Q: What is the target, and where does the binder sit?

A: It is a BAR domain-containing protein from flowering plants. The site is a pair of helical stretches with nearby loops, mixing hydrophobic and acidic side chains. The structures and changes in binding described here are all computer predictions, not laboratory measurements.

Q: The target sequence is: MKSPLRRLRGFGHHYPKERKAHAPPPAKLDELAEAAQDVEQMRKCYDGLLSAAATTTNSVYEFSEALKEMGSCLLAKNALNDEDDDSGRVLMMLGKAQFELTKSLDNYRTHIIHTITTPSESLLKELQTVEVWHLKFPLQPFHNSIH

The starting design, a 66-residue minibinder with four helices, is: MRTRREIIVKLMRIFGDDEDAEEILDRMSPEEQRDLFIILAYLALSALGNPELMEQGRARYREQMQ

Modelled complex:
């Protein structure tokens, strides 16, 4: 398995003597601090997205389950109807339509989990790992074992 | 709020002085872009906490972009 950090080999505190890149000017350090703040702000956005996605998927689940229950009741009422009742046929059609809708809702819920929830959680976990690593081992080789 | 792409481009310019950072990024797969973002975040946090490591960060970035 490849992670972005498997390739952090050879990160030591000794450089070959090369032509110096100039020491970063104070404006570069300010720009670096701004970028770090941007990363933190993006983390907060992902937290908000995850929270909204959880609310969305929970609401869709509850709606889908309610439709399945209503659909079951509609089909059961049709089975209890007297002879030749066109209302029973209409109730059965509605019940079947609601079960078809629940299939779409369940697929939508699964799609959100796979495309938003799971990848966002994975990214946030990796960013948290980088924060811990940076505090403990500034610019040290990053090992797969932290996964 | 800045997007992940905007953050990546800014950090590529800080560590690599890449004038064509957006073009370079656009040639990368989504997985490679995600990996680059994580590495750049690590380099940024490390250099911010210890600015003398900035040159090591630039060297690591060049190795990544080989």

With this as the reference, what do the swaps D35R and I38V do?

A: Both lie in the binder's third helix, where D35 has no steady contact and I38 rests on target P4, E126 and L127. The variant ranks about the same, so the reference stays. The pose shifts, V38 meets target E126, V130 and W133, and R35 finds no lasting partner. A smaller branched hydrophobe seems tolerable at 38.

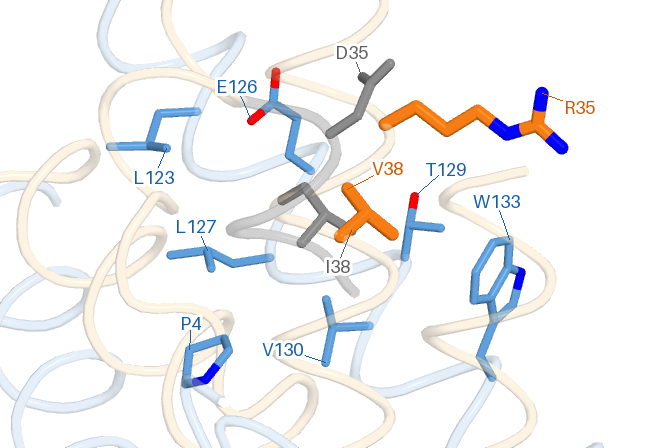
I38V and D35R with target P4, E126, V130 and W133; old side chains are gray, new ones orange and target residues blue. The close-ups each come from a single predicted structure, whose polar contacts are dashed; the discussion ignores those that don't recur across predictions.

Q: What about L45K?

A: L45, in the third helix, lies against target E131 and H134, and its backbone hydrogen-bonds to H134. This variant is predicted to bind more tightly and becomes the reference. In a shifted pose, K45 keeps the packing on H134 and forms a salt bridge with E131. Lysine probably suits the spot because its carbon chain can pack while its charged tip pairs with the acid.

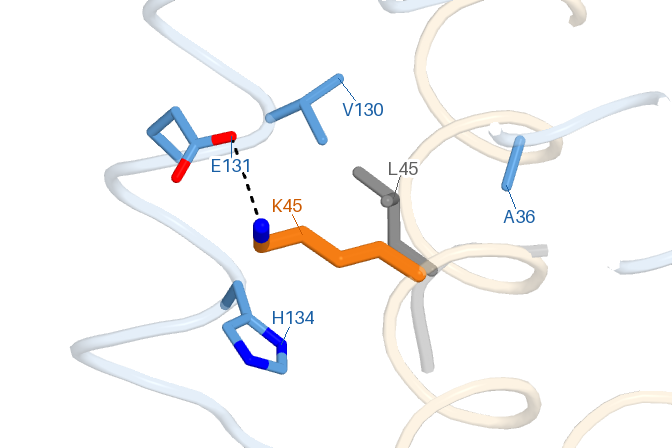
L45K with target V130, E131 and H134.

Q: And S46T with A59R?

A: S46, in the third helix, sits on target L139, while A59, in the fourth, grazes target F142. The pair ranks better, and both swaps are carried forward. T46 stays on L139, R59 has no steady partner, and binder Y42 gains packing on target F137. Threonine's extra methyl may improve the fit, but neither swap can be credited alone.

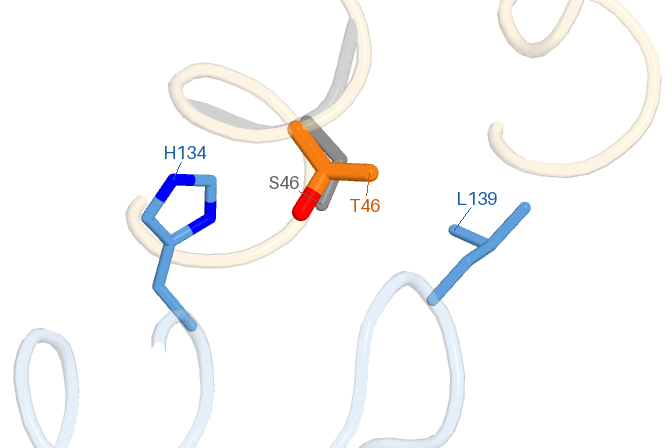
S46T with target H134 and L139, the old binder overlaid on the new pose.

Q: How do R13M and A41G fare?

A: R13, in the first helix, only brushes target K28, and A41, in the third, rests on target V130. Predicted binding is essentially unchanged, and the reference stands. M13 hydrogen-bonds to K28 through its backbone, while G41 hardly reaches V130. The effects may be small, or they may cancel.

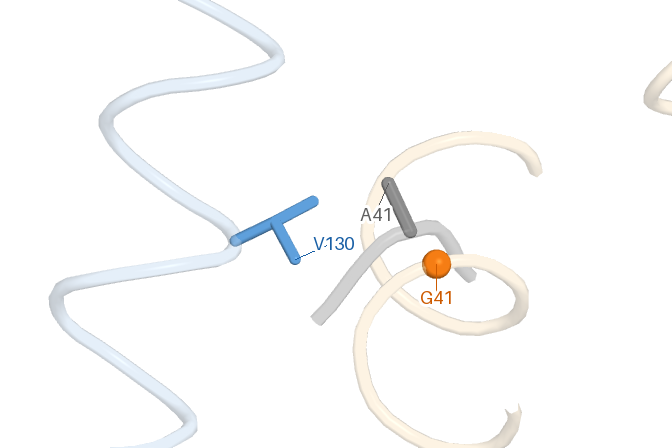
A41G with target V130.

Q: What happens with I38E and L43Y?

A: In the third helix, I38 now packs against target E126, T129 and V130, and L43 just reaches target L139. The variant ranks far worse and is dropped. E38 puts a negative charge beside E126 and loses V130, while Y43 makes no steady contact. The pose moves, and binder Y42 lets go of target F137. Charge repulsion is a plausible cause, though the tyrosine may contribute.

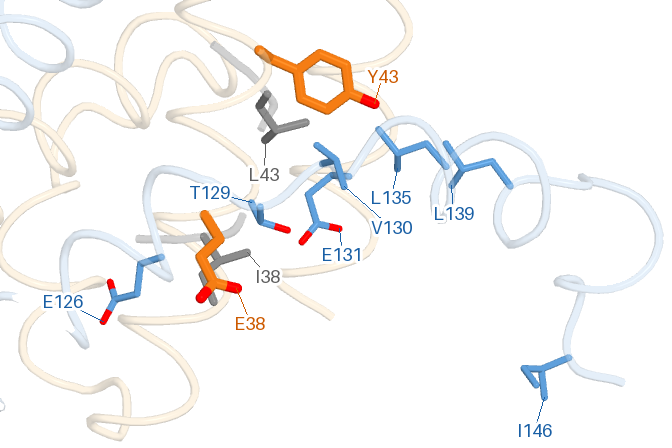
I38E and L43Y with target E126, T129, V130 and L139.

Q: What does R59E do?

A: R59, in the fourth helix, has no steady target contact. Reversing its charge is predicted to weaken binding, so arginine stays. E59 has no partner either, yet binder F37, A41 and Y42 each lose some packing. The contacts at 59 do not explain this, though a longer-range charge effect is possible.

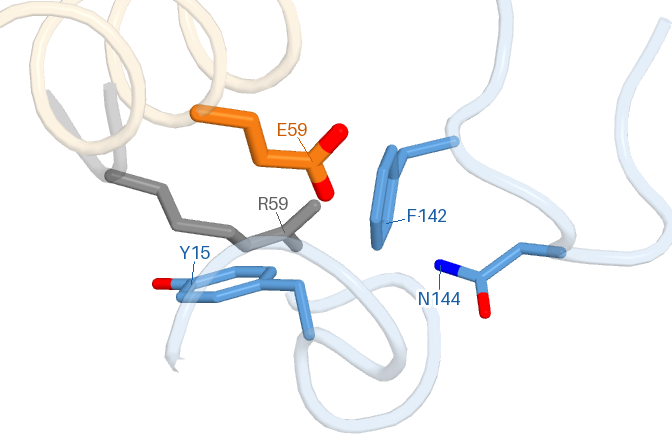
R59E with target Y15, F142 and N144.

Q: And I7T?

A: I7, in the first helix, nestles against target D38, V39 and M42. The variant ranks worse and is set aside. T7 retains only M42, the pose shifts, and salt bridges from binder R4 to target E126 and binder K10 to target D38 disappear. Threonine is probably too small and polar to cover this patch.

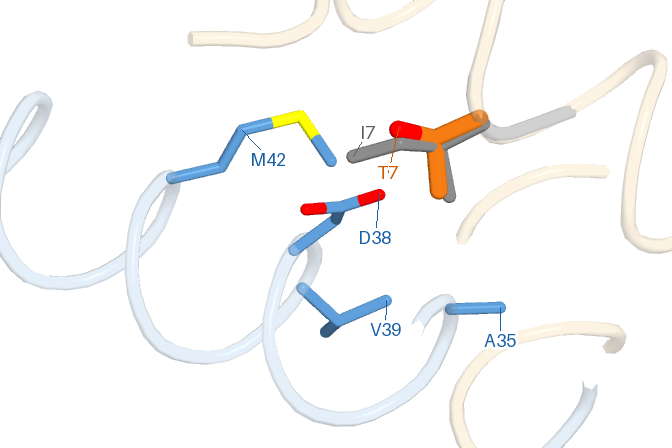
I7T with target D38, V39 and M42, the old binder overlaid on the new pose.

Q: What comes of K45L with T46K?

A: In the third helix, K45 pairs with target E131 and leans on H134, while T46 lies on target L139. Binding is predicted to be much weaker, and neither swap is kept. L45 touches target V130 and H134 but cannot form the salt bridge, and K46 leaves L139 for target F11 in a shifted pose. The lost charge pair likely matters, and a long, charged residue may fit poorly at 46.

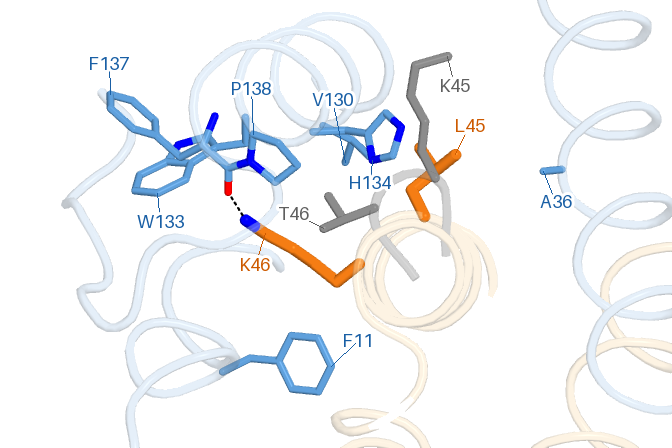
K45L and T46K with target F11, V130 and H134.

Q: How about E32Q and A47Q?

A: Both are in the third helix. Binder E32 has no steady contact, and A47 lightly touches target L32. This variant ranks far worse, leaving the reference in place. No reliable pose emerges, so there are no new contacts to read. Glutamine may be too bulky at 47, but that is conjecture.

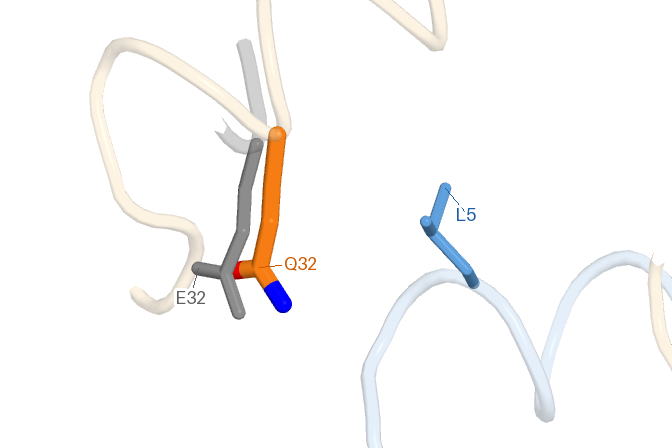
E32Q with target L5.

Q: What do I7V and Y42E do together?

A: I7 covers target D38, V39 and M42. Y42, in the third helix, packs against target W133, H134 and F137 and hydrogen-bonds to the backbone of F137 and L139. The pair is predicted to bind far more weakly and is discarded. The pose shifts, V7 loses V39, and E42 merely skims target V130 and W133. Losing the ring and its hydrogen bonds looks like the larger cost, although the swaps are not separated.

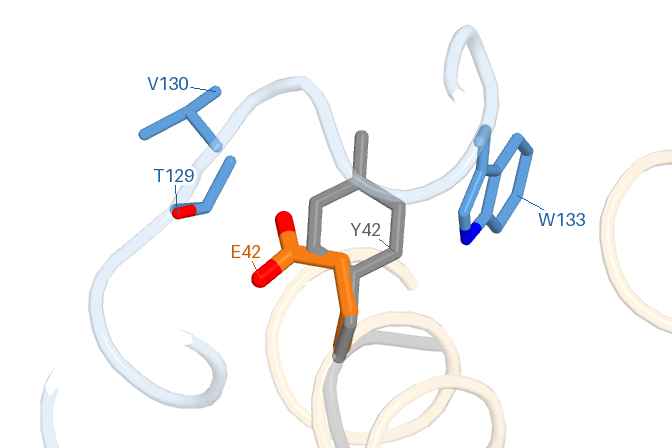
Y42E with target T129, V130 and W133, the old binder overlaid on the new pose.

Q: And K45L with M54K?

A: K45 holds target E131 and H134, and M54, in the fourth helix, rests on target P24. The variant ranks far worse, so both residues stay. Its placement is too uncertain to interpret. Giving up a salt bridge and putting a charge at a hydrophobic contact could each hurt.

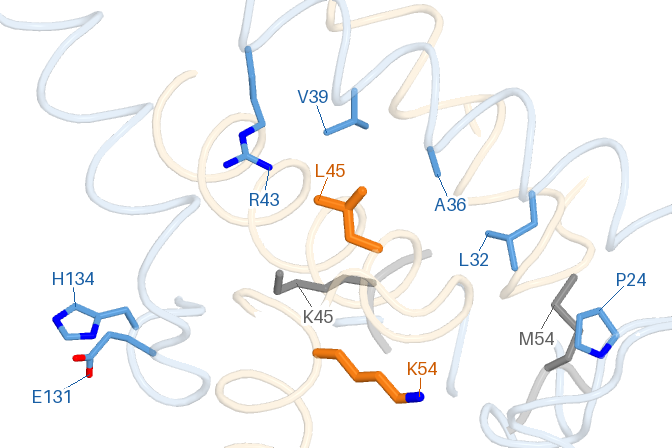
K45L and M54K with target P24, L32, E131 and H134.

Q: What about P51A and R60L?

A: In the fourth helix, P51 touches target P24 and L29, while R60 has no steady partner. Tighter binding is predicted, and this becomes the reference. A51 keeps P24, and L60 grazes target L139. Elsewhere, binder M54 gains target L29 and L32, and binder I39 gains target L8. The helix may settle into better hydrophobic packing, but which swap is responsible is unknown.

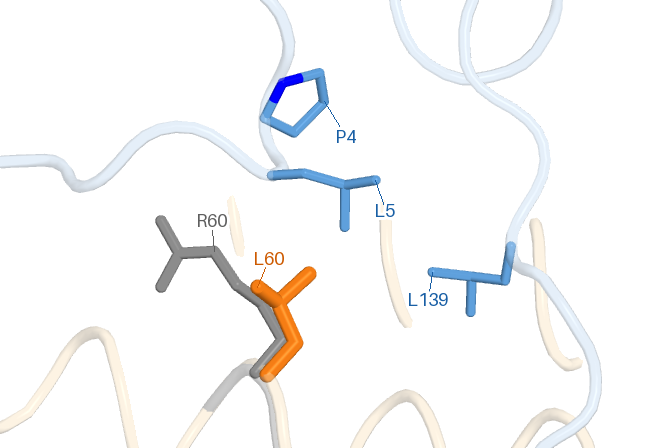
R60L with target P4, L5 and L139, the old binder overlaid on the new pose.

Q: How does D18Y fare?

A: D18 lies in the loop after the binder's first helix, with no steady target contact. The variant ranks far worse and is not kept. The prediction finds no dependable pose, so contacts offer no explanation. Aspartate often stabilizes turns and helix ends, and it may do so here.

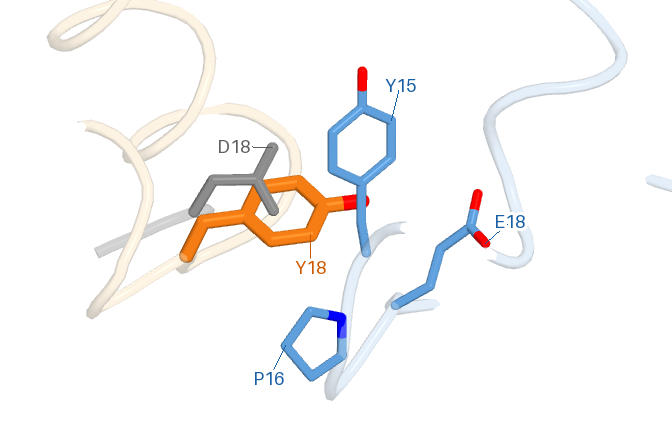
D18Y with target Y15, P16 and E18.

Q: What happens with R27S and I39F?

A: R27, in the second helix, has no steady contact, while I39, in the third, fits against target L8, F11 and W133. The pair is predicted to bind more weakly, and the reference holds. S27 brushes the target's M1, and F39 keeps only W133. A rigid ring may fit this cluster less well than isoleucine, though R27S could share the blame.

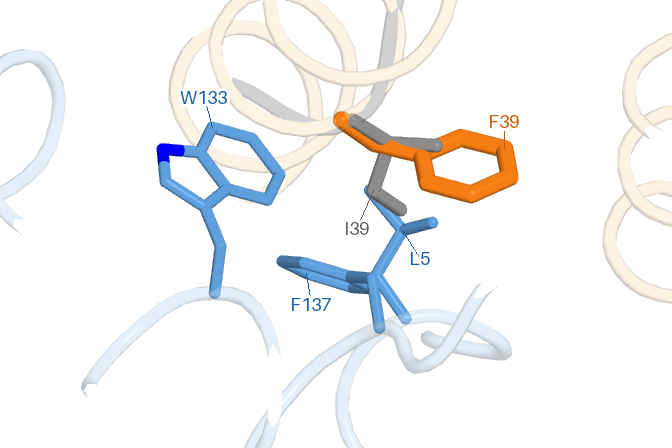
I39F with target L5, W133 and F137, the old binder overlaid on the new pose.

Q: And R27S with L53K?

A: R27 again has no partner to lose, whereas L53, in the fourth helix, lies along target L139, Q140 and P141. This variant ranks far worse and is dropped. Neither new residue makes steady contact, the pose shifts, and binder M54 loses target P24 and K28. The missing leucine packing is a likely cause, but the pair cannot establish that.

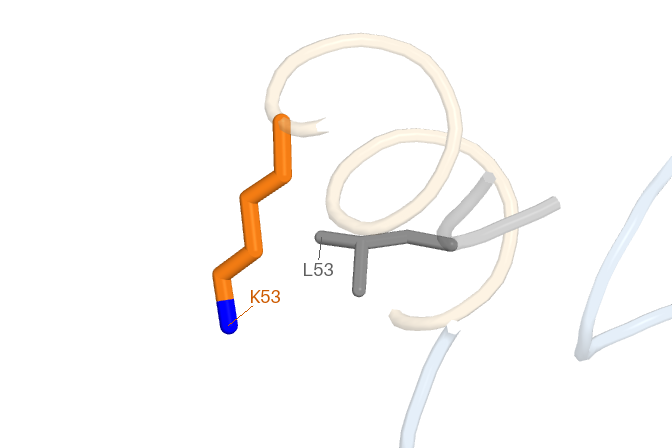
L53K with the old binder overlaid on the new pose and no target residue near enough to draw.

Q: What does L53K do alone?

A: L53 starts with the same hold on target L139, Q140 and P141. Predicted binding is again far weaker, and leucine stays. K53 makes no steady contact and the pose shifts, so this swap is enough for a large loss without R27S. That loop apparently favors a hydrophobic partner.

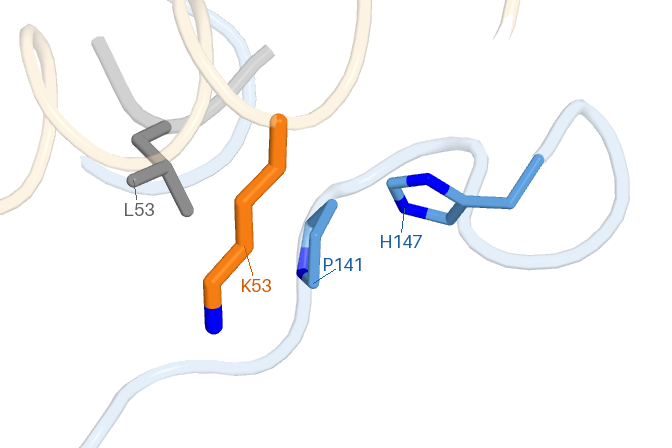
L53K with target P141 and H147, the old binder overlaid on the new pose.

Q: Which design is best overall?

A: The reference carrying L45K, S46T, P51A, A59R and R60L. It ranks far better than the start, with a confidently predicted interface.

Its sequence is: MRTRREIIVKLMRIFGDDEDAEEILDRMSPEEQRDLFIILAYLAKTALGNAELMEQGRRLYREQMQ

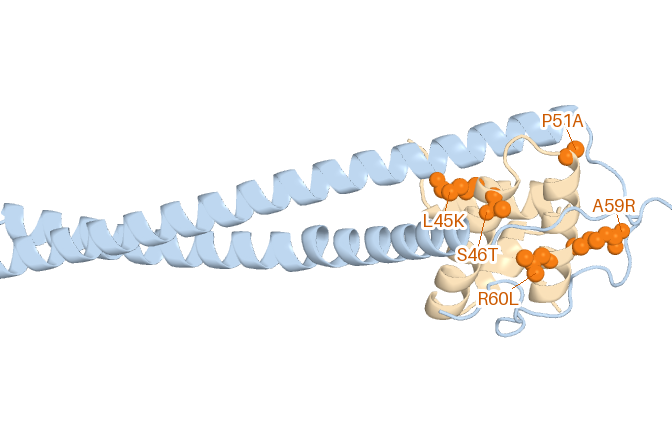
The final complex, with the target pale blue, the binder pale orange and side chains that differ from the start as orange spheres.

Q: What does this target want from a binder?

A: The predictions favor hydrophobic packing supported by complementary charges. Single swaps give the clearest evidence: binder position 7 prefers isoleucine against target V39 and M42, 45 prefers lysine beside target E131, and 53 prefers leucine on the target's L139 to P141 loop.

Paired swaps suggest, less firmly, a branched hydrophobe at binder 38 near target V130, isoleucine at 39 against target L8, F11 and W133, and tyrosine at 42 against target W133, H134 and F137. They also point to threonine at 46 on target L139 and methionine at 54 near target P24 and L32.

The predictions argue against shrinking binder I7 to a polar residue or putting lysine at 53, and probably against acids at 38 or 42. They also favor keeping binder D18 and R59, so a residue without steady target contact is not necessarily free to change.